Side-chain substitutions in a minibinder against arginyl-tRNA synthetase

The target was arginyl-tRNA synthetase from Flavobacteriaceae.

Target sequence: MLLNISYNRPAISEKINKTAGKPFTLFERVKLKGSGSPKLQITSSSIEIYNLLILDNNANICNVEMRKNGIIVRFRSLLETYALVIPYFKLNLYKGKAEEYSIYKDHYFIKVKADTPGIHKFFKKIIDYKSDNAPTQIGDL

Starting binder sequence: SSDEELADAILKFSPEELLDAFKENFTEEDIEEIKEVLAAEAKARGGKEGEYLRRILYFVENGVDETYELLLQ

Predicted starting complex, target first:
Amino acid sequence: MLLNISYNRPAISEKINKTAGKPFTLFERVKLKGSGSPKLQITSSSIEIYNLLILDNNANICNVEMRKNGIIVRFRSLLETYALVIPYFKLNLYKGKAEEYSIYKDHYFIKVKADTPGIHKFFKKIIDYKSDNAPTQIGDL
Amino acid sequence: SSDEELADAILKFSPEELLDAFKENFTEEDIEEIKEVLAAEAKARGGKEGEYLRRILYFVENGVDETYELLLQ
């Protein structure tokens, strides 16, 4: 789900919360050793995101926030902020190349450079959190 | 959760985990909130825990890369 989030609108906030869940509390973020990424360099993206990114003369930076039920990938275009909001059950996240992570939701994708150990650890944290905290199905005791 | 529980969670971090978290995974807002808890709990606790909380606060306030070696002592 790709949203324009520039203008703190209640309906947009509710949609984000419904899709990715509520923000972690401070205590929860400490136990996670942080729930946000540093600035990430975008190496490629799907066409809809690419068309927004090229307007901003090579800004090509995003960040990722973990929430209880999904992630939010934020980037800027001109003076506006956009978010790709991905529930964990729709998230495909994997290391494609040795220095790159791929973030997919259906036909949307963003690929980012992962050139520090901290970036690798952050994405591993998402993968582990998704696995450990996926919604329990009746047969998944 | 109380300031005591948050400080206990931070005390369980290894020095490497402290560096990674404060350098790359806490937001600036998180860092400011955590610094307030560290200051309060360092003052409230005696002994080695209080001393270590003060060292962590110093580490956070004075550049994590520049002061990491002090944390290892």

All structures and binding outcomes here were predicted by computer, not measured.

1. The first candidate changed the starting binder from I to F at position 10, F to Y at position 13 and F to M at position 26. All three original residues lay against target V30; both phenylalanines also met target K33, and F26 reached target G34. This variant was predicted to bind less tightly than its parent, the best design so far, and could not be placed reliably. The fit around V30 may have been disturbed, though no single substitution could be blamed.

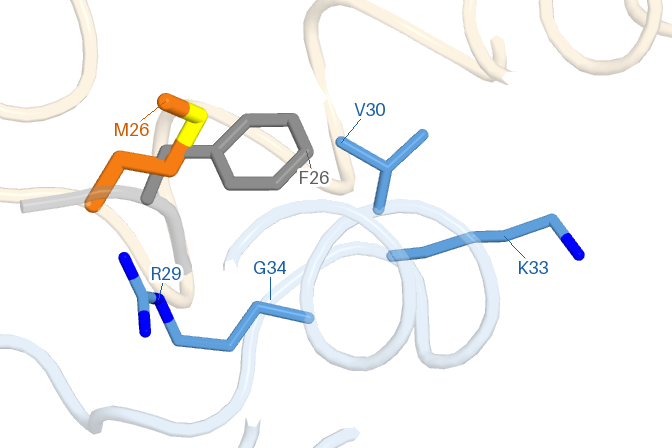
F to M at position 26, overlaid on the parent's pose, with the old side chain gray, the new one orange and target R29, V30, K33 and G34 blue. Dashes in these pictures mark polar contacts in a single prediction; the text counts only contacts that most of the models share.

2. E to F at position 17 replaced a helix 2 glutamate that rested against target K33 and formed a salt bridge with it. Predicted binding was lower. No dependable pose emerged, but the likely cost was the charge pairing, which a phenyl ring cannot supply.

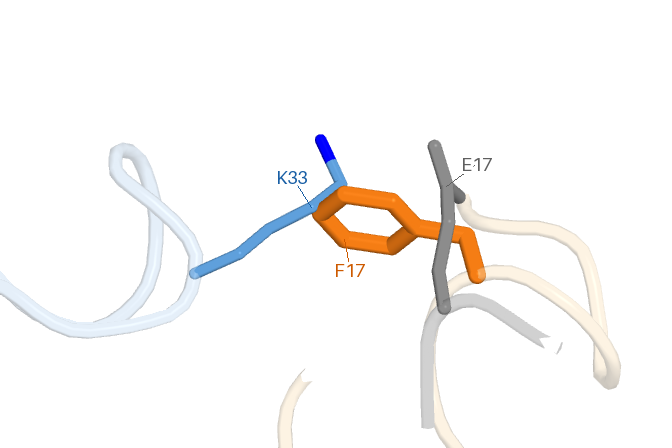
E to F at position 17 beside target K33, overlaid on the parent's pose.

3. S to W at position 1 accompanied E to T at position 24. Binder S1 had no lasting target contact, whereas E24 touched target P38 and hydrogen-bonded to T116. The modelled hold on the target was looser, and the binding geometry uncertain. Threonine may have been too short to reach T116, although the tryptophan could also have contributed.

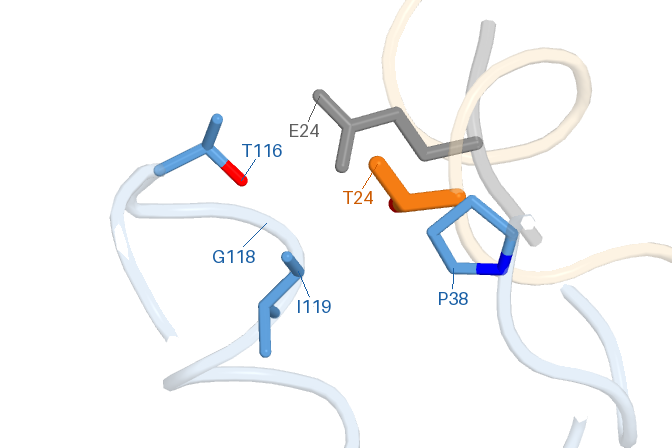
E to T at position 24, with target P38, T116, G118 and I119.

4. Helix 1 received E to V at position 5 and L to H at position 6. Binder E5 had leaned on target F27, and L6 on target L26 and V30. Predicted affinity declined sharply, leaving no trustworthy pose. A polar histidine plausibly suited this hydrophobic patch poorly, but its effect was not separated from the valine's.

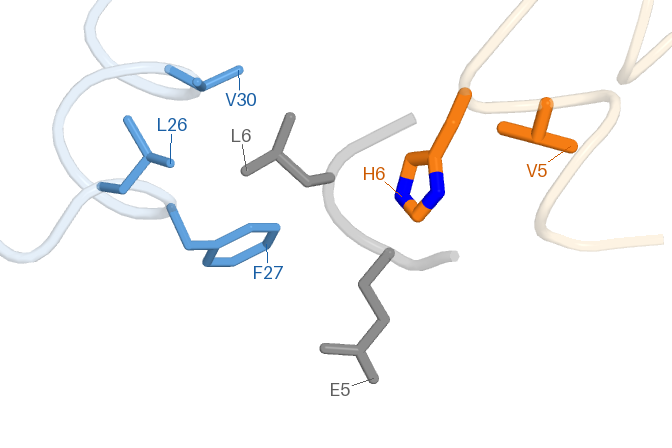
E to V at position 5 and L to H at position 6, overlaid on the parent's pose near target L26, F27 and V30.

5. E to Y at position 33 altered a helix 3 residue that contacted target L26 and paired with the charge of target R29. The computed outcome was a decline in binding. The complex was poorly defined, so a lost salt bridge and an ill-fitting ring both remained possible causes.

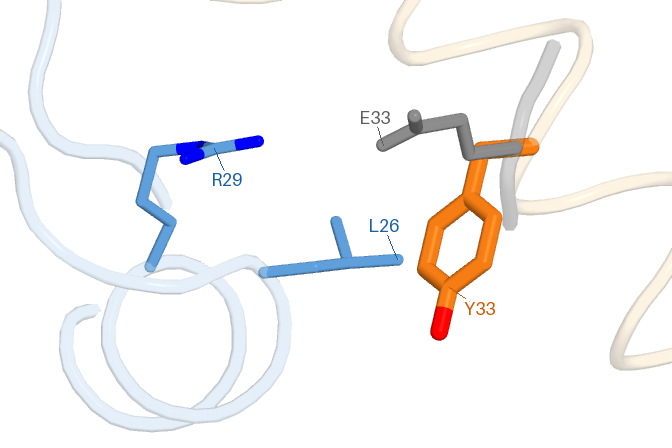
E to Y at position 33, overlaid on the parent's pose near target L26 and R29.

6. L to F at position 11 enlarged a helix 1 residue with no persistent target contact. The variant was expected to bind less tightly than the parent and had no reliable pose. Interface contacts did not explain this; the ring may have upset the binder's own packing.

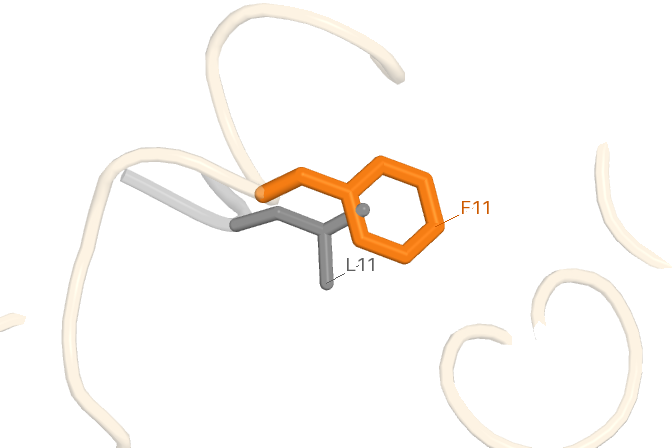
L to F at position 11, with no target residue near enough to draw.

7. This candidate combined A to M at position 9, E to K at position 16 and A to L at position 21. Binder A9 had grazed target F27 and V30, E16 had formed a salt bridge with target K121, and A21 had sat against target K33. Predicted binding was lower, with no clear placement. Repulsion between the new lysine and K121 was one plausible cause, and crowding at either former alanine another.

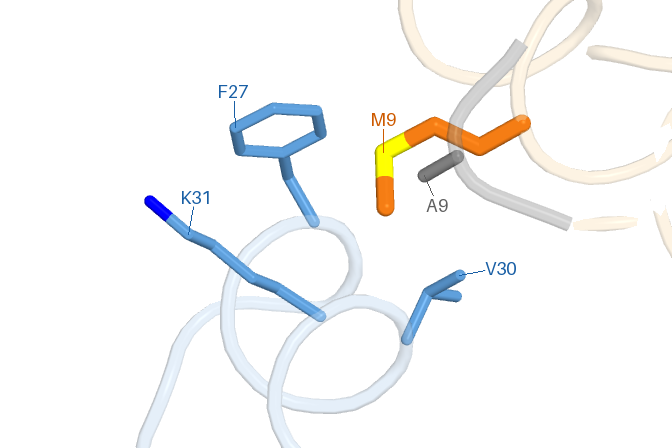
A to M at position 9, with target F27, V30 and K31.

8. F to D at position 26 came with D to G at position 30 and E to L at position 33. Binder F26 had covered target V30, K33 and G34, while both acids had formed salt bridges with target R29. The modelled hold was far looser, and no credible pose remained. Putting a charge on a nonpolar contact while removing both partners of R29 probably compounded the damage, and glycine may have weakened helix 3.

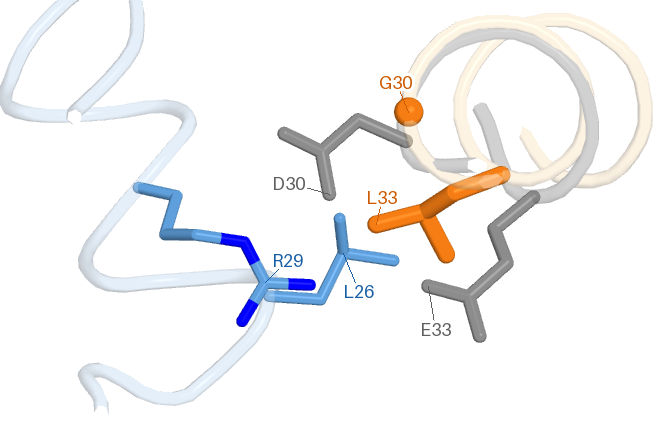
D to G at position 30 and E to L at position 33, overlaid on the parent's pose near target L26 and R29.

9. The starting binder, still the parent, received F to M at position 13 and N to F at position 25. Binder F13 had touched target V30 and K33; N25 had touched target G34 and hydrogen-bonded to the backbone of G36. The predicted outcome was an improvement, and this candidate became the parent. Binder F25 kept the backbone-to-backbone bond with G36 and spread across target G34, P38, G118 and F122. Binder M13 retained only K33, and E33 lost its salt bridge to target R29. The ring's broad nonpolar contact probably outweighed these losses, though neither substitution was tested alone.

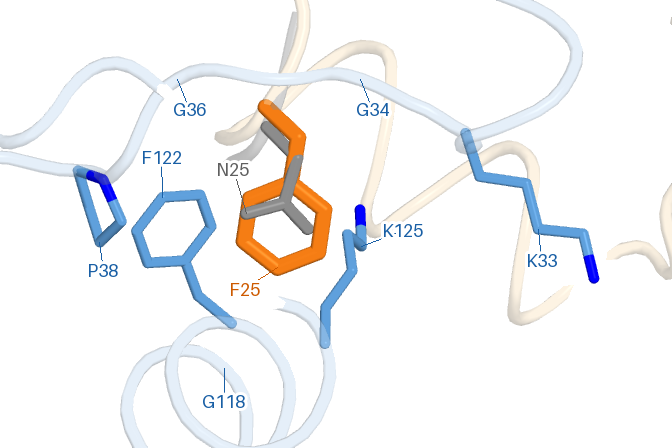
N to F at position 25, with target residues including G34, G36, P38, G118 and F122.

10. A to E at position 9 lengthened a helix 1 side chain that only brushed target F27, V30 and K31. Predicted affinity improved greatly, and the substitution was carried forward. Binder E9 settled against F27, presumably through its methylene groups. Its charge may also have suited this lysine-rich surface, an advantage that the methionine in candidate 7 lacked. No salt bridge to K31 appeared, however, and the contacts only partly explained so large a gain.

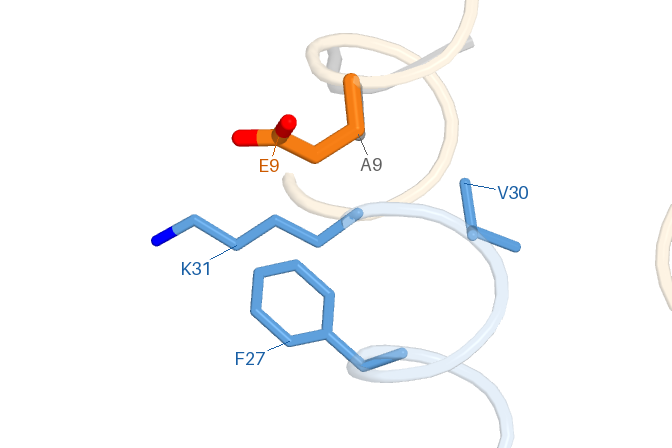
A to E at position 9, with target F27, V30 and K31.

11. E to N at position 5 and E to H at position 17 removed two glutamates, the first lying on target F27 and the second paired with target K33. The variant was predicted to bind far less tightly than the parent, and its placement was uncertain. As in candidate 2, losing the K33 salt bridge was a likely factor, perhaps joined by poorer coverage of F27.

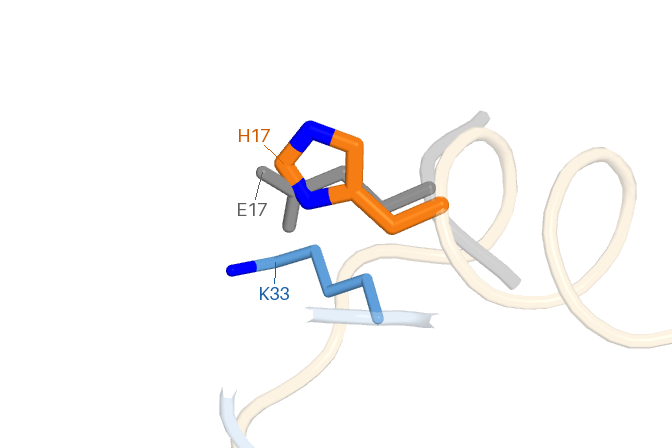
E to H at position 17 beside target K33.

12. L to I at position 6 was paired with L to A at position 19. Binder L6 had contacted target L26 and V30, while L19 had no consistent target contact. Predicted binding was steady, and the parent was retained. Binder I6 added target F27 to the leucine's contacts, and A19 stayed off the interface. Elsewhere, binder E33 regained its salt bridge with target R29, while D30 lost a contact with target L26. Gains and losses may have cancelled.

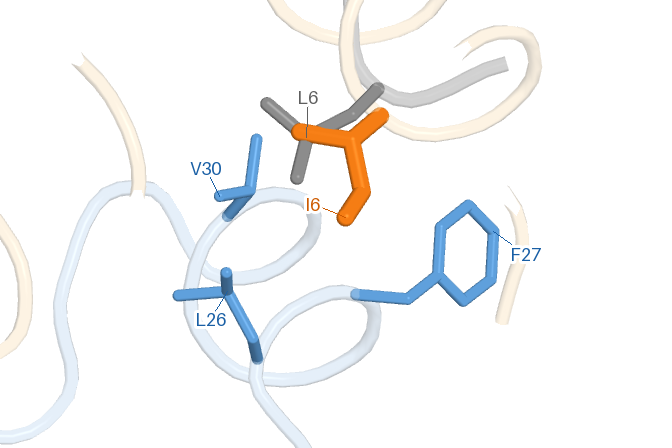
L to I at position 6, with target L26, F27 and V30.

13. E to R at position 33 reversed the charge of a residue that, in this parent, rested on target L26 without a salt bridge. The computed hold was looser. Binder R33 still met L26, but I10 lost contact with target V30. Arginine may have been repelled by nearby target R29 or, like the earlier tyrosine, been too bulky a replacement for the acid.

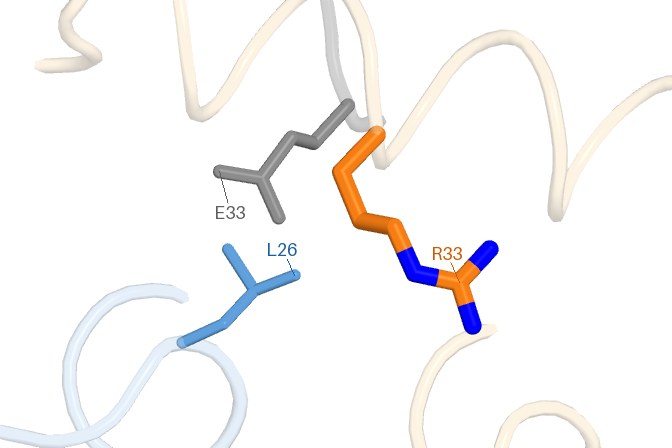
E to R at position 33 beside target L26.

14. This candidate carried L to I at position 6, I to L at position 10 and T to S at position 27. Binder L6 had touched target L26 and V30, I10 had touched V30, and the loop residue T27 had no stable target contact. Predicted affinity improved, and all three substitutions passed into the new parent. Binder I6 again added target F27, L10 kept V30, and S27 remained off the interface. A better fit of the branched side chains seemed plausible, but I6 had brought no net gain in candidate 12, so the credit could not be assigned.

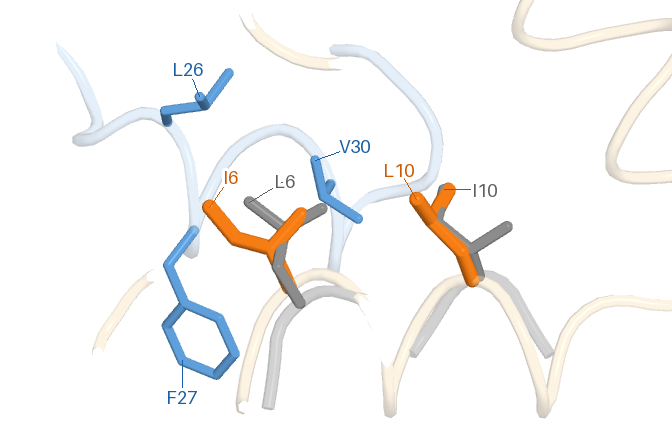
L to I at position 6 and I to L at position 10, with target L26, F27 and V30.

15. E to K at position 5, E to D at position 24 and F to R at position 26 were made together. Binder E5 had contacted target F27, E24 had skimmed the surface around target P38 and T116, and F26 had covered target V30, K33 and G34. The outcome was a steep decline in predicted binding, without a dependable pose. Two new positive charges probably clashed with the basic surface, and the aromatic contact was forfeited as well.

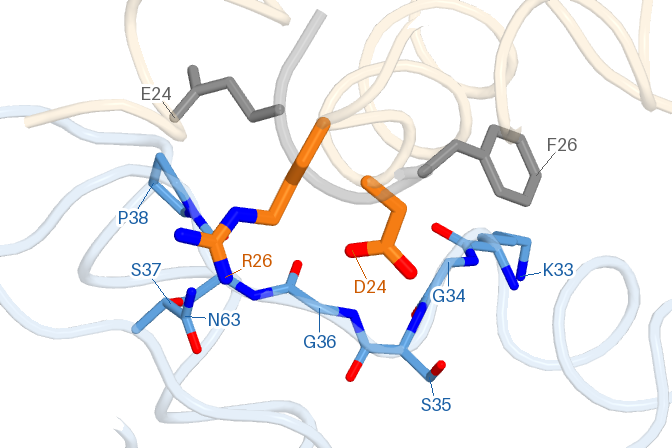
E to D at position 24 and F to R at position 26, overlaid on the parent's pose near target K33 through P38 and N63.

16. A to Y at position 21 replaced a helix 2 methyl group that sat against target K33. The variant was expected to bind far less tightly than the parent and could not be positioned with confidence. There was probably too little room for a ring, a reading consistent with the decline of candidate 7, which included leucine here.

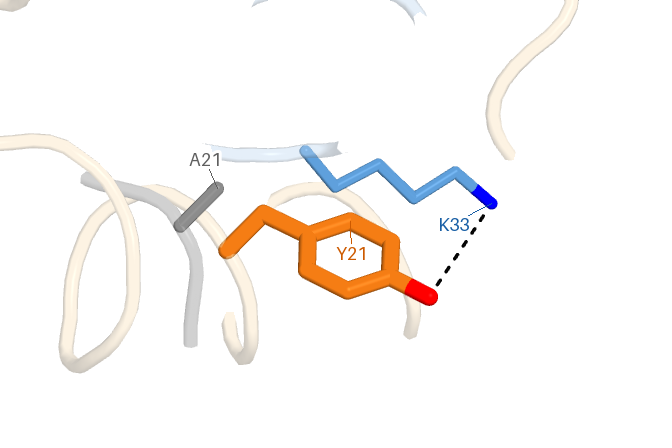
A to Y at position 21 beside target K33.

17. L to T at position 10 accompanied D to Q at position 30. Binder L10 had met target V30, while D30 had lain against target L26 and R29, forming a salt bridge with the arginine. Predicted binding was much lower, and the pose unresolved. Threonine offers less nonpolar surface and glutamine no charge, so either could have been responsible.

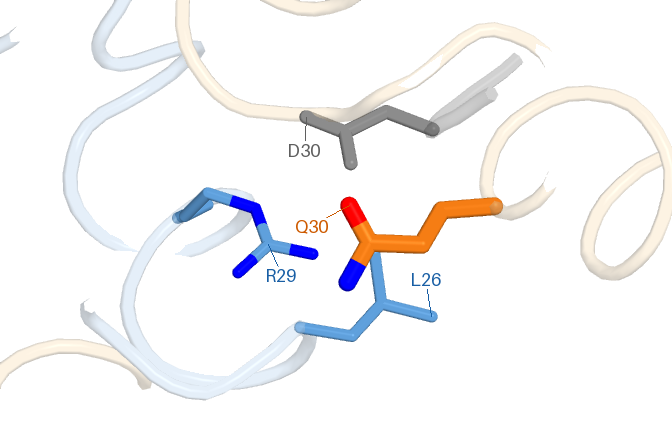
D to Q at position 30, overlaid on the parent's pose near target L26 and R29.

18. I to Y at position 34 changed a helix 3 residue in contact with target L26 and V30. Computed affinity declined steeply. No reliable arrangement was found, but the long, hydroxyl-tipped ring probably could not fit the nonpolar space that isoleucine had filled.

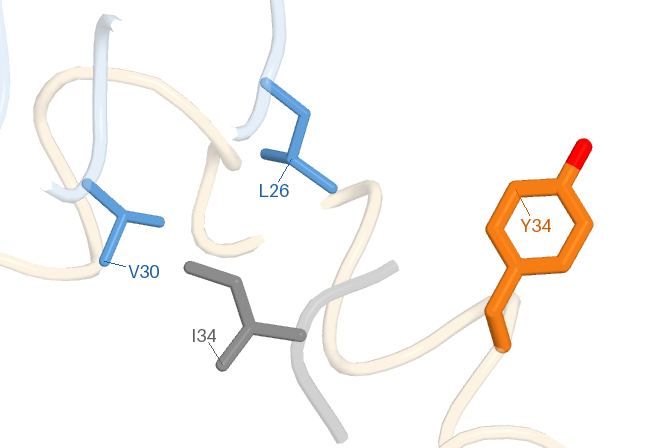
I to Y at position 34, overlaid on the parent's pose near target L26 and V30.

19. This candidate combined L to V at position 10, E to D at position 24 and F to V at position 25. Binder L10 had rested on target V30, E24 had lightly touched the region around target P38, and F25 had spanned target G34, P38, G118 and F122, with backbone hydrogen bonds to S35 and G36. The modelled hold was far looser. Binder V10 scarcely reached V30, D24 made no lasting contact, and V25 kept only G34, losing the backbone bonds. Binder A21 also left target K33. The three smaller side chains apparently left the interface underfilled.

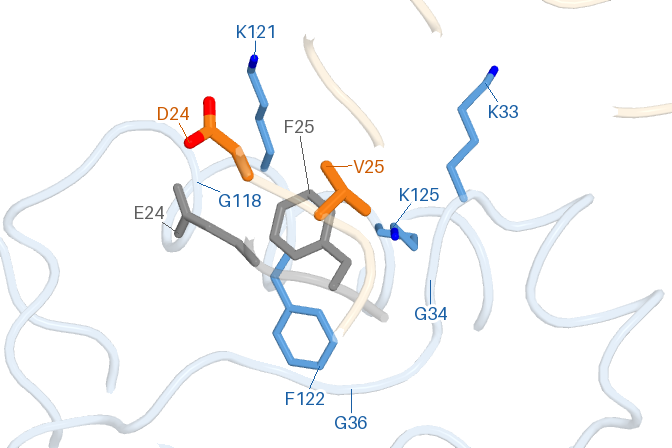
F to V at position 25 and E to D at position 24, with target residues including K33, G34, G36, G118 and F122.

Candidate 14 was the best design overall, with a confidently modelled interface and far stronger predicted binding than the start. It carried L to I at position 6, A to E at position 9, I to L at position 10, F to M at position 13, N to F at position 25 and T to S at position 27.

Final binder sequence: SSDEEIADELLKMSPEELLDAFKEFFSEEDIEEIKEVLAAEAKARGGKEGEYLRRILYFVENGVDETYELLLQ

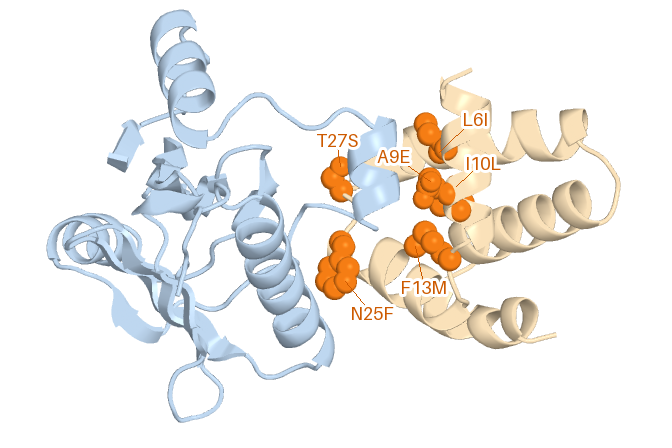
The final complex, with the target pale blue, the binder pale orange and the side chains that differ from the start as orange spheres.

The predictions favored a binder that covered two nonpolar areas of this target. The helical patch of target L26, F27 and V30 took branched aliphatic residues at binder positions 6, 10 and 34, with phenylalanine at position 26 extending the cover to target K33 and G34. Glutamates at binder positions 5 and 9 lay against F27, and the one at position 9 gave the only gain traceable to a single substitution. The second area, formed by target G34, P38, G118 and F122, was best served by phenylalanine at binder position 25, whose backbone also bonded to the target loop.

Around these contacts, the predictions favored acids facing the target's basic residues: binder E17 for target K33, binder E16 and D20 for target K121, and binder D30, with E33 nearby, for target R29. Binder M13 and a small residue at position 21 completed the packing against K33. Substitutions tested alone argued against aromatic rings at binder positions 11, 17, 21, 33 and 34, and against arginine at position 33. Combined substitutions argued, with less certainty about each part, against adding positive charge, removing salt-bridging acids, and placing smaller or polar side chains on the main nonpolar contacts.